# Nanobody designs against phenylalanine-4-hydroxylase

Target, phenylalanine-4-hydroxylase: MPKDTSYTSLHPDENGLFPYSADDDAVWGELFNRQMAFLPGKVAPEYLDGVGKLGLTADKTPQVKDIDARLGALTGAGAHGVPAIIPPSQFYDLLSQRKFPVATFLRRREHMDYIEEPDLFHEVFGHCPMLAHPDYADFIEGFGKRAIALGKGYSWHMFRLFWFTVEFGMIRTKDGLRAYGAGIVSSPSEAAHAMSDAPLMQEFDLLTVFRTPYRIDIVQPTYFVIDSFEQLARVLDADFAALIDKAKEMGDLPALFAAAKAV

Starting nanobody, numbered sequentially along the chain: QVQLQESGGGLVQPGGSLRLSCAASGSIASMEELGWYRQPPGKQREWVATIRYRNLADYADSVKGRFAISRDNAKNTVYLQMNDLKPEDTAVYYCNARGSDVDSWGQGTQVTVSS

Folding the sequences together gives this model.
Amino acid sequence: MPKDTSYTSLHPDENGLFPYSADDDAVWGELFNRQMAFLPGKVAPEYLDGVGKLGLTADKTPQVKDIDARLGALTGAGAHGVPAIIPPSQFYDLLSQRKFPVATFLRRREHMDYIEEPDLFHEVFGHCPMLAHPDYADFIEGFGKRAIALGKGYSWHMFRLFWFTVEFGMIRTKDGLRAYGAGIVSSPSEAAHAMSDAPLMQEFDLLTVFRTPYRIDIVQPTYFVIDSFEQLARVLDADFAALIDKAKEMGDLPALFAAAKAV
Amino acid sequence: QVQLQESGGGLVQPGGSLRLSCAASGSIASMEELGWYRQPPGKQREWVATIRYRNLADYADSVKGRFAISRDNAKNTVYLQMNDLKPEDTAVYYCNARGSDVDSWGQGTQVTVSS
């Protein structure tokens, strides 16, 4: 049962269904409608195709088991409900199996404009549609496998790769730059920001990604742009250990954001 | 600069429990990683637990299954729940917050496990 001051994981019933309330359904519908009114022309067409293929609508909070089944049929991918806290080994292990770990709580109305932790909307609306694309699903699987193989000493920089692709990636299309990162597509302020002239758009470069600091509590001052999801999948061909060791030796690039303020 | 202040340490008998708190002067949500370390008497500081974005939490083998790291972003506080405490858990426990331009440490809180 959720606490009144923080979010906790929901537990599924004997049929694998999570107990979303009528208020959850209303929140989901408002979030869905707001983003879908804005996103056409701003996100990768593959993302919107995925929304349709997963049957996401404003009418009802989606169930993880249904999303999992649909992803399985489409690309052999999946979604797996997880507790509020899991070890990195479990996170990477799920990804290595083409399954996205899904937080099971939905944000409360007070967090409609921004939530710091991934919730069901971020996970299902933000992450799951791209898994209907086979090259993207290949990247997710390969990312998980690489993170496991490299181990704990490389996790810091591997998570920067996750951040600047899976969470905040941009793609060049014939019609201009488009978002595919979950943190962009699921957030009204991030989506508006990403389409403005404010952020620095950088060509994707793995060493630069490994050297670029980020903050989770601000709109992103910079995004990395890939040319195709095939290119994203081919990032896995790089020698990650060598590049991360080089990134550590060279140190971080200057931050494009202010330091955290004292309270 | 983020300032960190630990509390909740003390004297406890073997098998007992303590919960450490680490209050931050700034947003812990802005940090790439938050953690707990400890320095046993006469030994080097050693890693205990870390937590990062998406609540990915990891633990040293010596404490896995007995300790639990968590955070409350609304209160800018990191916690370490320590259960089934053993004499070898005796140490000064330090909180750490790490981002690209921040590597902040608290002053430490003493935990003593003794009969």

All structures and binding changes described here are computed predictions, not laboratory measurements.

## E33L

The E33L candidate ranks level with the starting design. In CDR1, the binder's E33 only grazes the target's W156, whereas leucine rests against the indole. A nonpolar side chain is a reasonable partner for that ring, but the closer contact brings no predicted benefit, and the starting design remains the baseline.

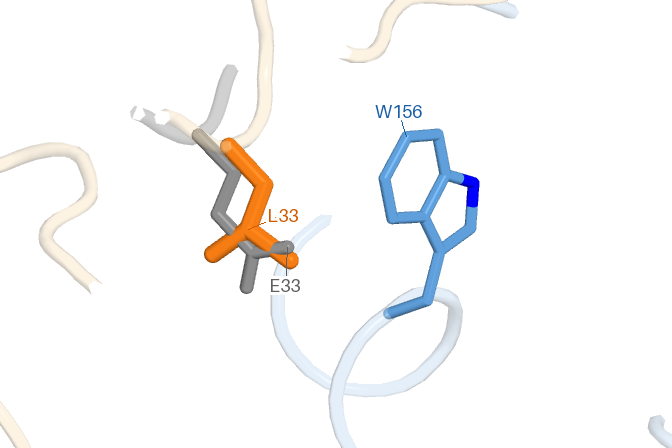
E33L beside the target's W156, with the old side chain in gray, the new one in orange and target residues in blue. Dashes in these pictures mark polar contacts in a single prediction; some don't hold up in repeat predictions, and the text doesn't count them.

## S30A + S100A

Together, S30A + S100A are predicted to improve binding. In CDR1, alanine keeps the contact that serine made with the target's R215. In CDR3, position 100 shifts from the target's P213 to F257, and the binder's framework residue S25 also reaches the target's A262.

Neither serine had a hydrogen bond to the target, so removing the hydroxyls plausibly costs little, and a methyl group suits the phenyl ring of F257. The gain cannot be divided between the two changes, and both enter the baseline.

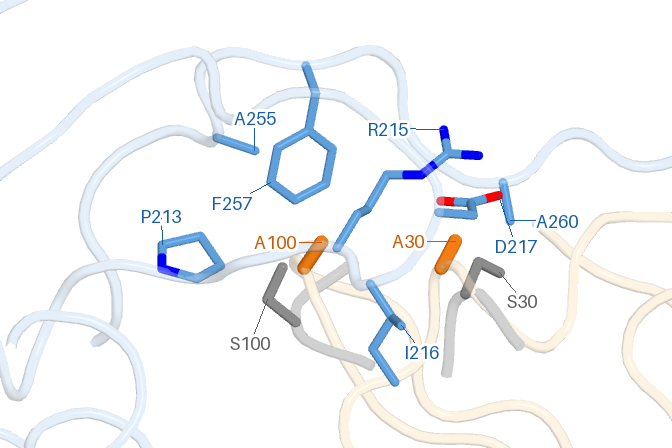
S30A + S100A with target residues including P213, R215 and F257.

## E32L + N55F

Computed binding goes down with E32L + N55F. The binder's E32, in CDR1, lies against the target's W156 and Y214, forms a salt bridge with R160 and hydrogen-bonds to the Y214 backbone. Leucine retains the aromatic neighbors but can make neither polar interaction.

In CDR2, phenylalanine at 55 stays beside the target's I85 and reaches E117 and P118, but the backbone hydrogen bond to I86 disappears. The binder's S25, S27 and A30 lose contacts too. Trading well-placed polar bonds for nonpolar surface probably explains the decline, though either change could be responsible. Neither is kept.

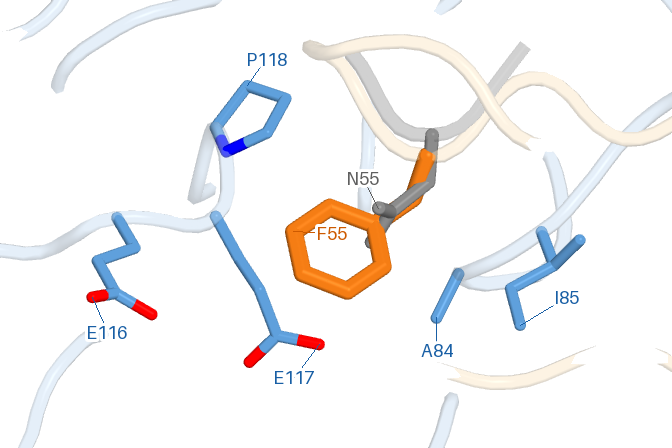
The N55F change near the target's I85, E117 and P118.

## A30R + L56I

This pair, A30R + L56I, ranks below the baseline. Arginine at 30 still touches the target's R215, but now places one positive charge beside another. In CDR2, the binder's L56 sits among the target's I86, P88, F91 and F159; isoleucine keeps this hydrophobic setting except for I86.

Charge repulsion is a plausible cause, although this candidate alone cannot separate it from the altered fit at 56. The baseline is unchanged.

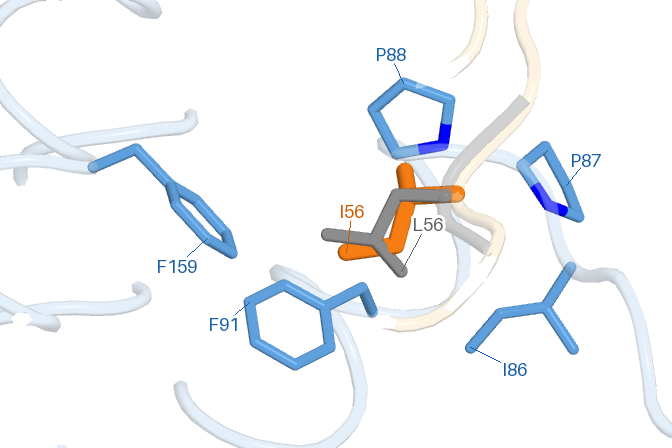
The L56I change among the target's I86, P88, F91 and F159.

## A29L

A29L is predicted to be advantageous. Alanine at this CDR1 position touches only the target's D217. Leucine extends to E116 and I216 as well, and its backbone forms a hydrogen bond with that of I216. The binder's framework residue N73 also gains a hydrogen bond to the target's E117.

The larger side chain appears to fill available space and settle the loop against the target, enough to outweigh a new approach between the binder's K64 and the target's like-charged K152. L29 joins the baseline.

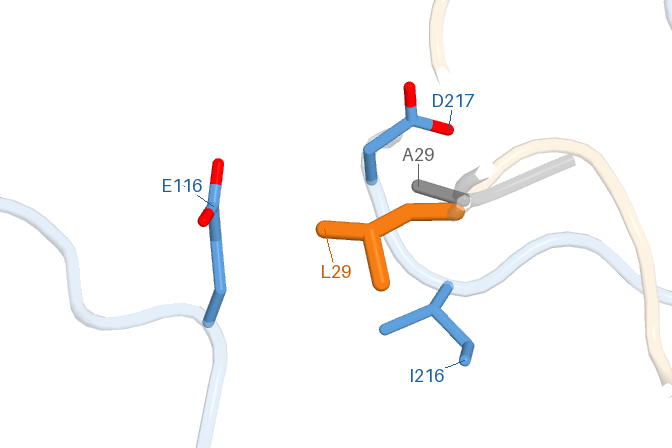
A29L with the target's E116, I216 and D217.

## S27Y

With S27Y, the design ranks lower. The binder's S27, in CDR1, donates a hydrogen bond to the target's D217. Tyrosine leans against that aspartate without making the bond, and the link from the binder's N73 to the target's E117 is lost as well. A short side chain seems to put its hydroxyl where the carboxylate can use it, while tyrosine probably holds its own too far out. Serine stays.

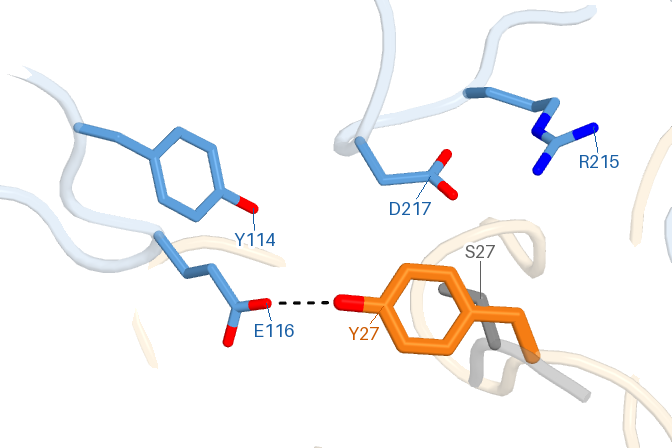
S27Y near the target's D217, with Y114, E116 and R215 also drawn.

## L29R

Replacing the new leucine, as L29R, is predicted to impair binding. Arginine forms a salt bridge with the target's E116 and a hydrogen bond with Y114, but gives up both the side-chain contact and the backbone bond with I216.

Other links go too: the binder's E32 releases the target's Y214 backbone, and its R71 and N73 release E117. The acidic neighbors make arginine look suitable, yet holding the loop against I216 appears to matter more than the added charge pair. The baseline keeps L29.

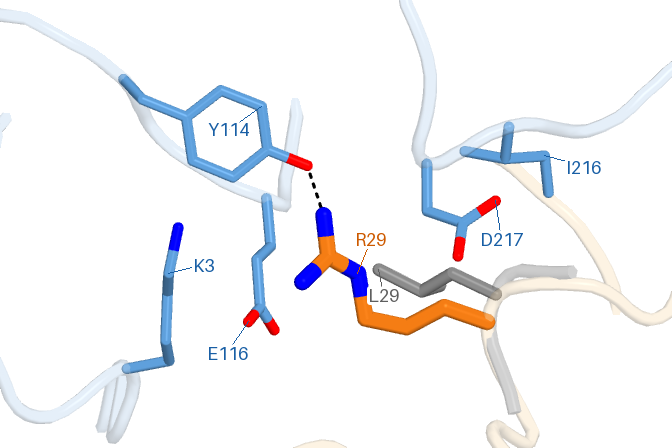
L29R with target residues including Y114, E116, I216 and D217.

## M31F

Computed binding goes up with M31F. Methionine at this CDR1 position makes only a marginal contact with the target's I216. Phenylalanine instead lies against A260, near the end of the target chain, and the binder's S25 gains a backbone hydrogen bond with the target's V263.

A rigid nonpolar ring may give this terminal segment a better surface to settle on than flexible methionine does. F31 is carried forward.

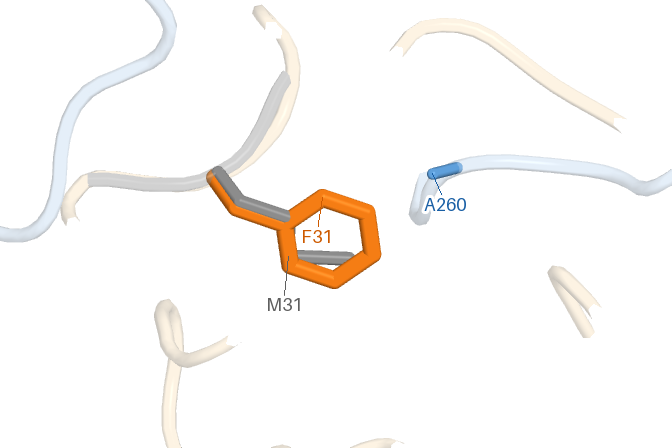
M31F beside the target's A260.

## R52T + A100N

The R52T + A100N candidate ranks far lower. In CDR2, the binder's R52 hydrogen-bonds to both the side chain and backbone of the target's S155 and lies along F159. The much shorter threonine makes no lasting contact, and the binder's neighboring Y53 and R54 both lose touch with the target's P118.

Asparagine at 100 still meets the target's F257, though it presents a polar amide to the ring. The loss of reach at 52 is the more visible defect, but the two effects are not separated. Both changes are dropped.

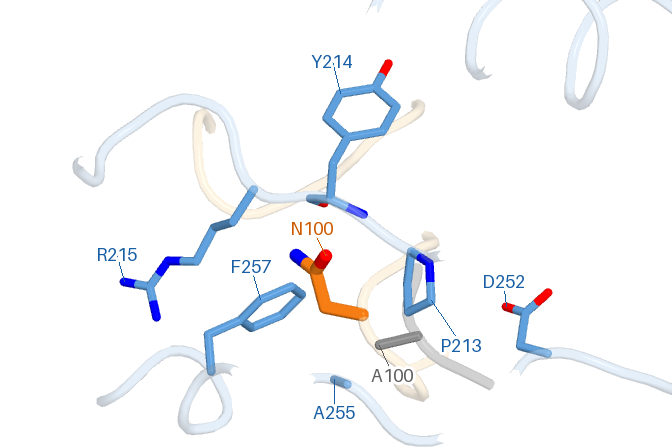
The A100N change with target residues including P213, A255 and F257.

## Y53R + N55S

Y53R + N55S is predicted to be severely damaging. The binder's Y53, in CDR2, nestles among the target's P118, F159, W163 and I216 and hydrogen-bonds to E167. Arginine makes a salt bridge with E167 and keeps most of these neighbors, but loses P118. This largely nonpolar pocket probably suits an aromatic ring better than a flexible cation.

Serine at 55 gains a hydrogen bond to the target's E117 while losing the backbone bond to I86, as phenylalanine did. Either change could drive the decline, and the baseline retains Y53 and N55.

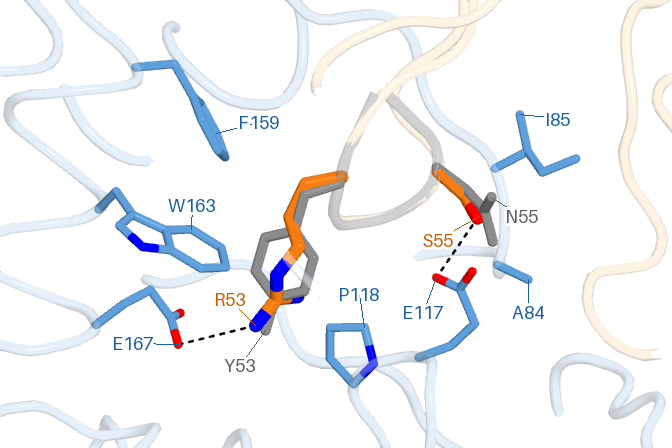
Y53R + N55S with target residues including I85, E117, P118, F159, W163 and E167.

## D58N + R98E

Computed binding falls sharply with D58N + R98E. In the baseline, D58 in CDR2 touches the target's P88 and forms a salt bridge with K152, while R98 in CDR3 rests against the target's W156.

The candidate has no reliably predicted binding arrangement, so its contacts cannot be read. On chemical grounds, asparagine removes the charge that pairs with lysine, and glutamate is a poorer partner than arginine for an electron-rich indole. These remain untested explanations, and neither change is adopted.

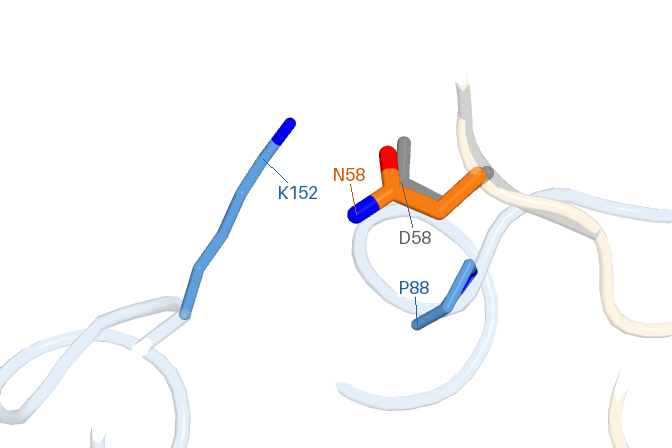
The D58N change near the target's P88 and K152, with the variant laid onto the earlier design's pose.

## E32W

On its own, E32W ranks far below the baseline. Tryptophan keeps contact with the target's W156 but loses the R160 salt bridge and all interaction with Y214, including the backbone hydrogen bond. The binder's R52 also loses its bond to the target's S155 backbone.

Leucine at 32 gave up the same polar interactions in an earlier, lower-ranking pair. Both results suggest that this site needs a carboxylate despite its aromatic surroundings, and tryptophan's bulk may add to the penalty. E32 stays.

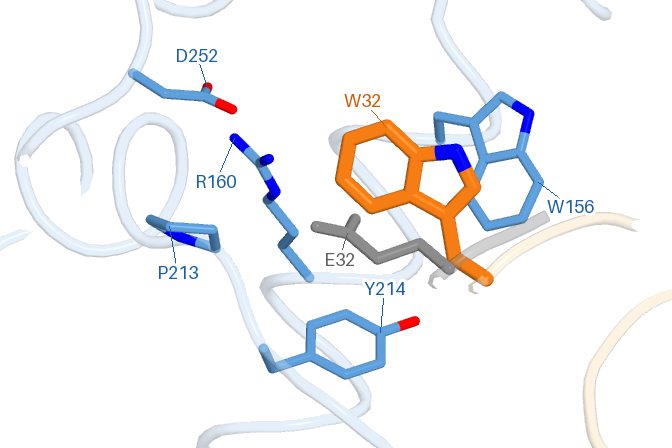
E32W with target residues including W156, R160 and Y214.

## L56I

Made alone, L56I is predicted to be tolerated, with essentially no change in rank. Isoleucine again loses the target's I86 while keeping P88, F91 and F159, so this hydrophobic patch seems to accept either branching pattern.

That points to A30R as the likelier cause of the earlier A30R + L56I decline, although the baseline has changed since then. With nothing gained, L56 is retained.

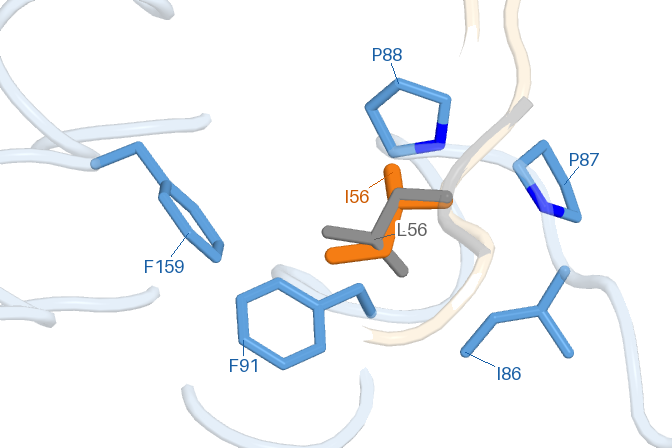
L56I among the target's I86, P87, P88, F91 and F159.

## D58W

D58W is predicted to impair binding. Tryptophan touches the target's P88 and K152, the same partners as aspartate, but cannot form the salt bridge. The binder's A30 also loses contact with the target's A260.

Contact with the lysine appears to be a poor substitute for pairing with its charge. This fits the D58N + R98E result, which also removed the acid, and D58 remains in the baseline.

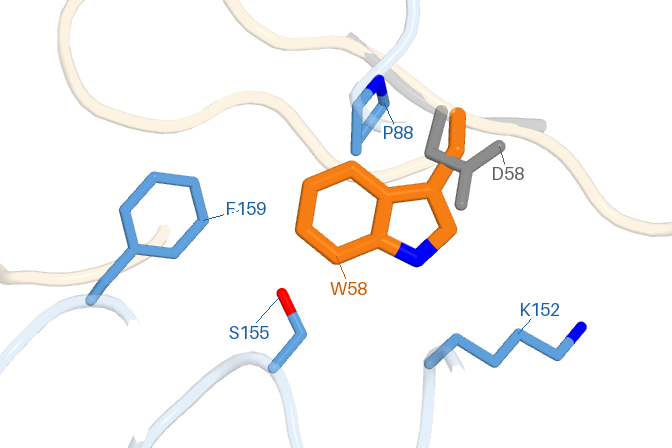
D58W near the target's P88 and K152, with S155 and F159 also drawn.

## R52K

R52K leaves computed binding about where it was. Lysine still hydrogen-bonds to the side chain of the target's S155 and lies along F159, losing only the bond to the S155 backbone. Read alongside the threonine candidate, this suggests that a long side chain with a hydrogen-bond donor at its tip is sufficient. The baseline keeps R52.

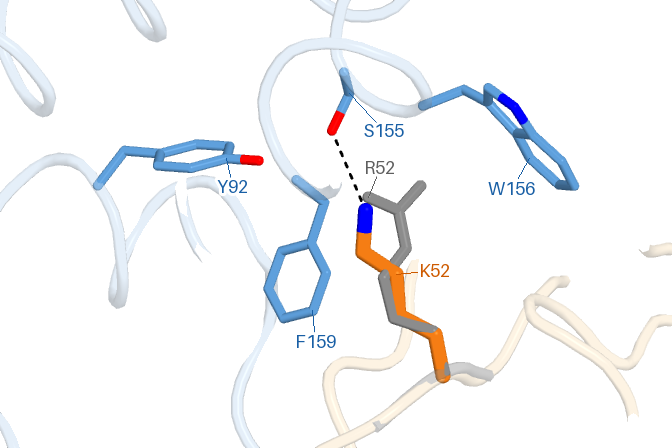
R52K with the target's Y92, S155, W156 and F159.

## The final design and what the target favors

The best design carries A29L + S30A + M31F + S100A. It ranks far above the start, and its interface is predicted with confidence.

Final nanobody: QVQLQESGGGLVQPGGSLRLSCAASGSILAFEELGWYRQPPGKQREWVATIRYRNLADYADSVKGRFAISRDNAKNTVYLQMNDLKPEDTAVYYCNARGADVDSWGQGTQVTVSS

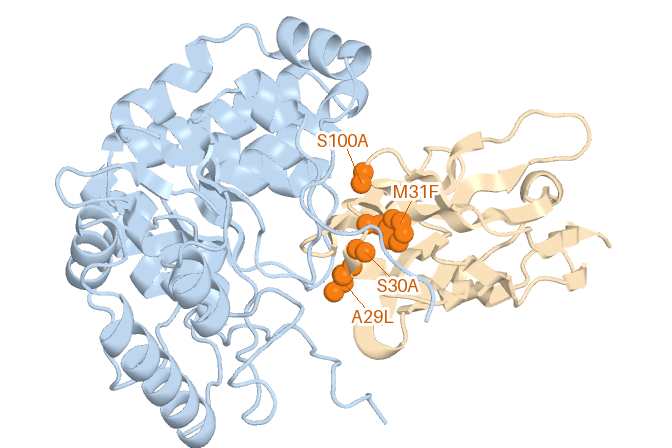
The whole final complex, with the target in pale blue, the binder in pale orange and side chains that differ from the start as orange spheres.

The predictions favor preserving the CDR2 core. That means a long donor at 52 for the target's S155, tyrosine at 53 in the F159 and W163 pocket, and leucine or isoleucine at 56 against P88 and F91. The binder's N55 and A57 bond to the target's I86 backbone, and its R54, never varied, pairs with the target's E123. Evidence for Y53 and N55, like that for R98 against the target's W156, comes only from paired changes.

They also favor specific polar partners: acids at binder positions 32 and 58 for the target's R160 and K152, and a small hydroxyl at 27 for its D217. The computed gains come from nonpolar residues in CDR1 and CDR3: leucine at 29 against the target's I216, phenylalanine at 31 against A260, and alanines at 30 and 100, tested together, beside R215 and F257.

The changes to avoid are those that replace these polar partners with bulky rings, put arginine at 29 or, probably, put a positive charge at 30. Against this target, a new contact or salt bridge is not predicted to make up for losing the bonds that already hold the loops in place.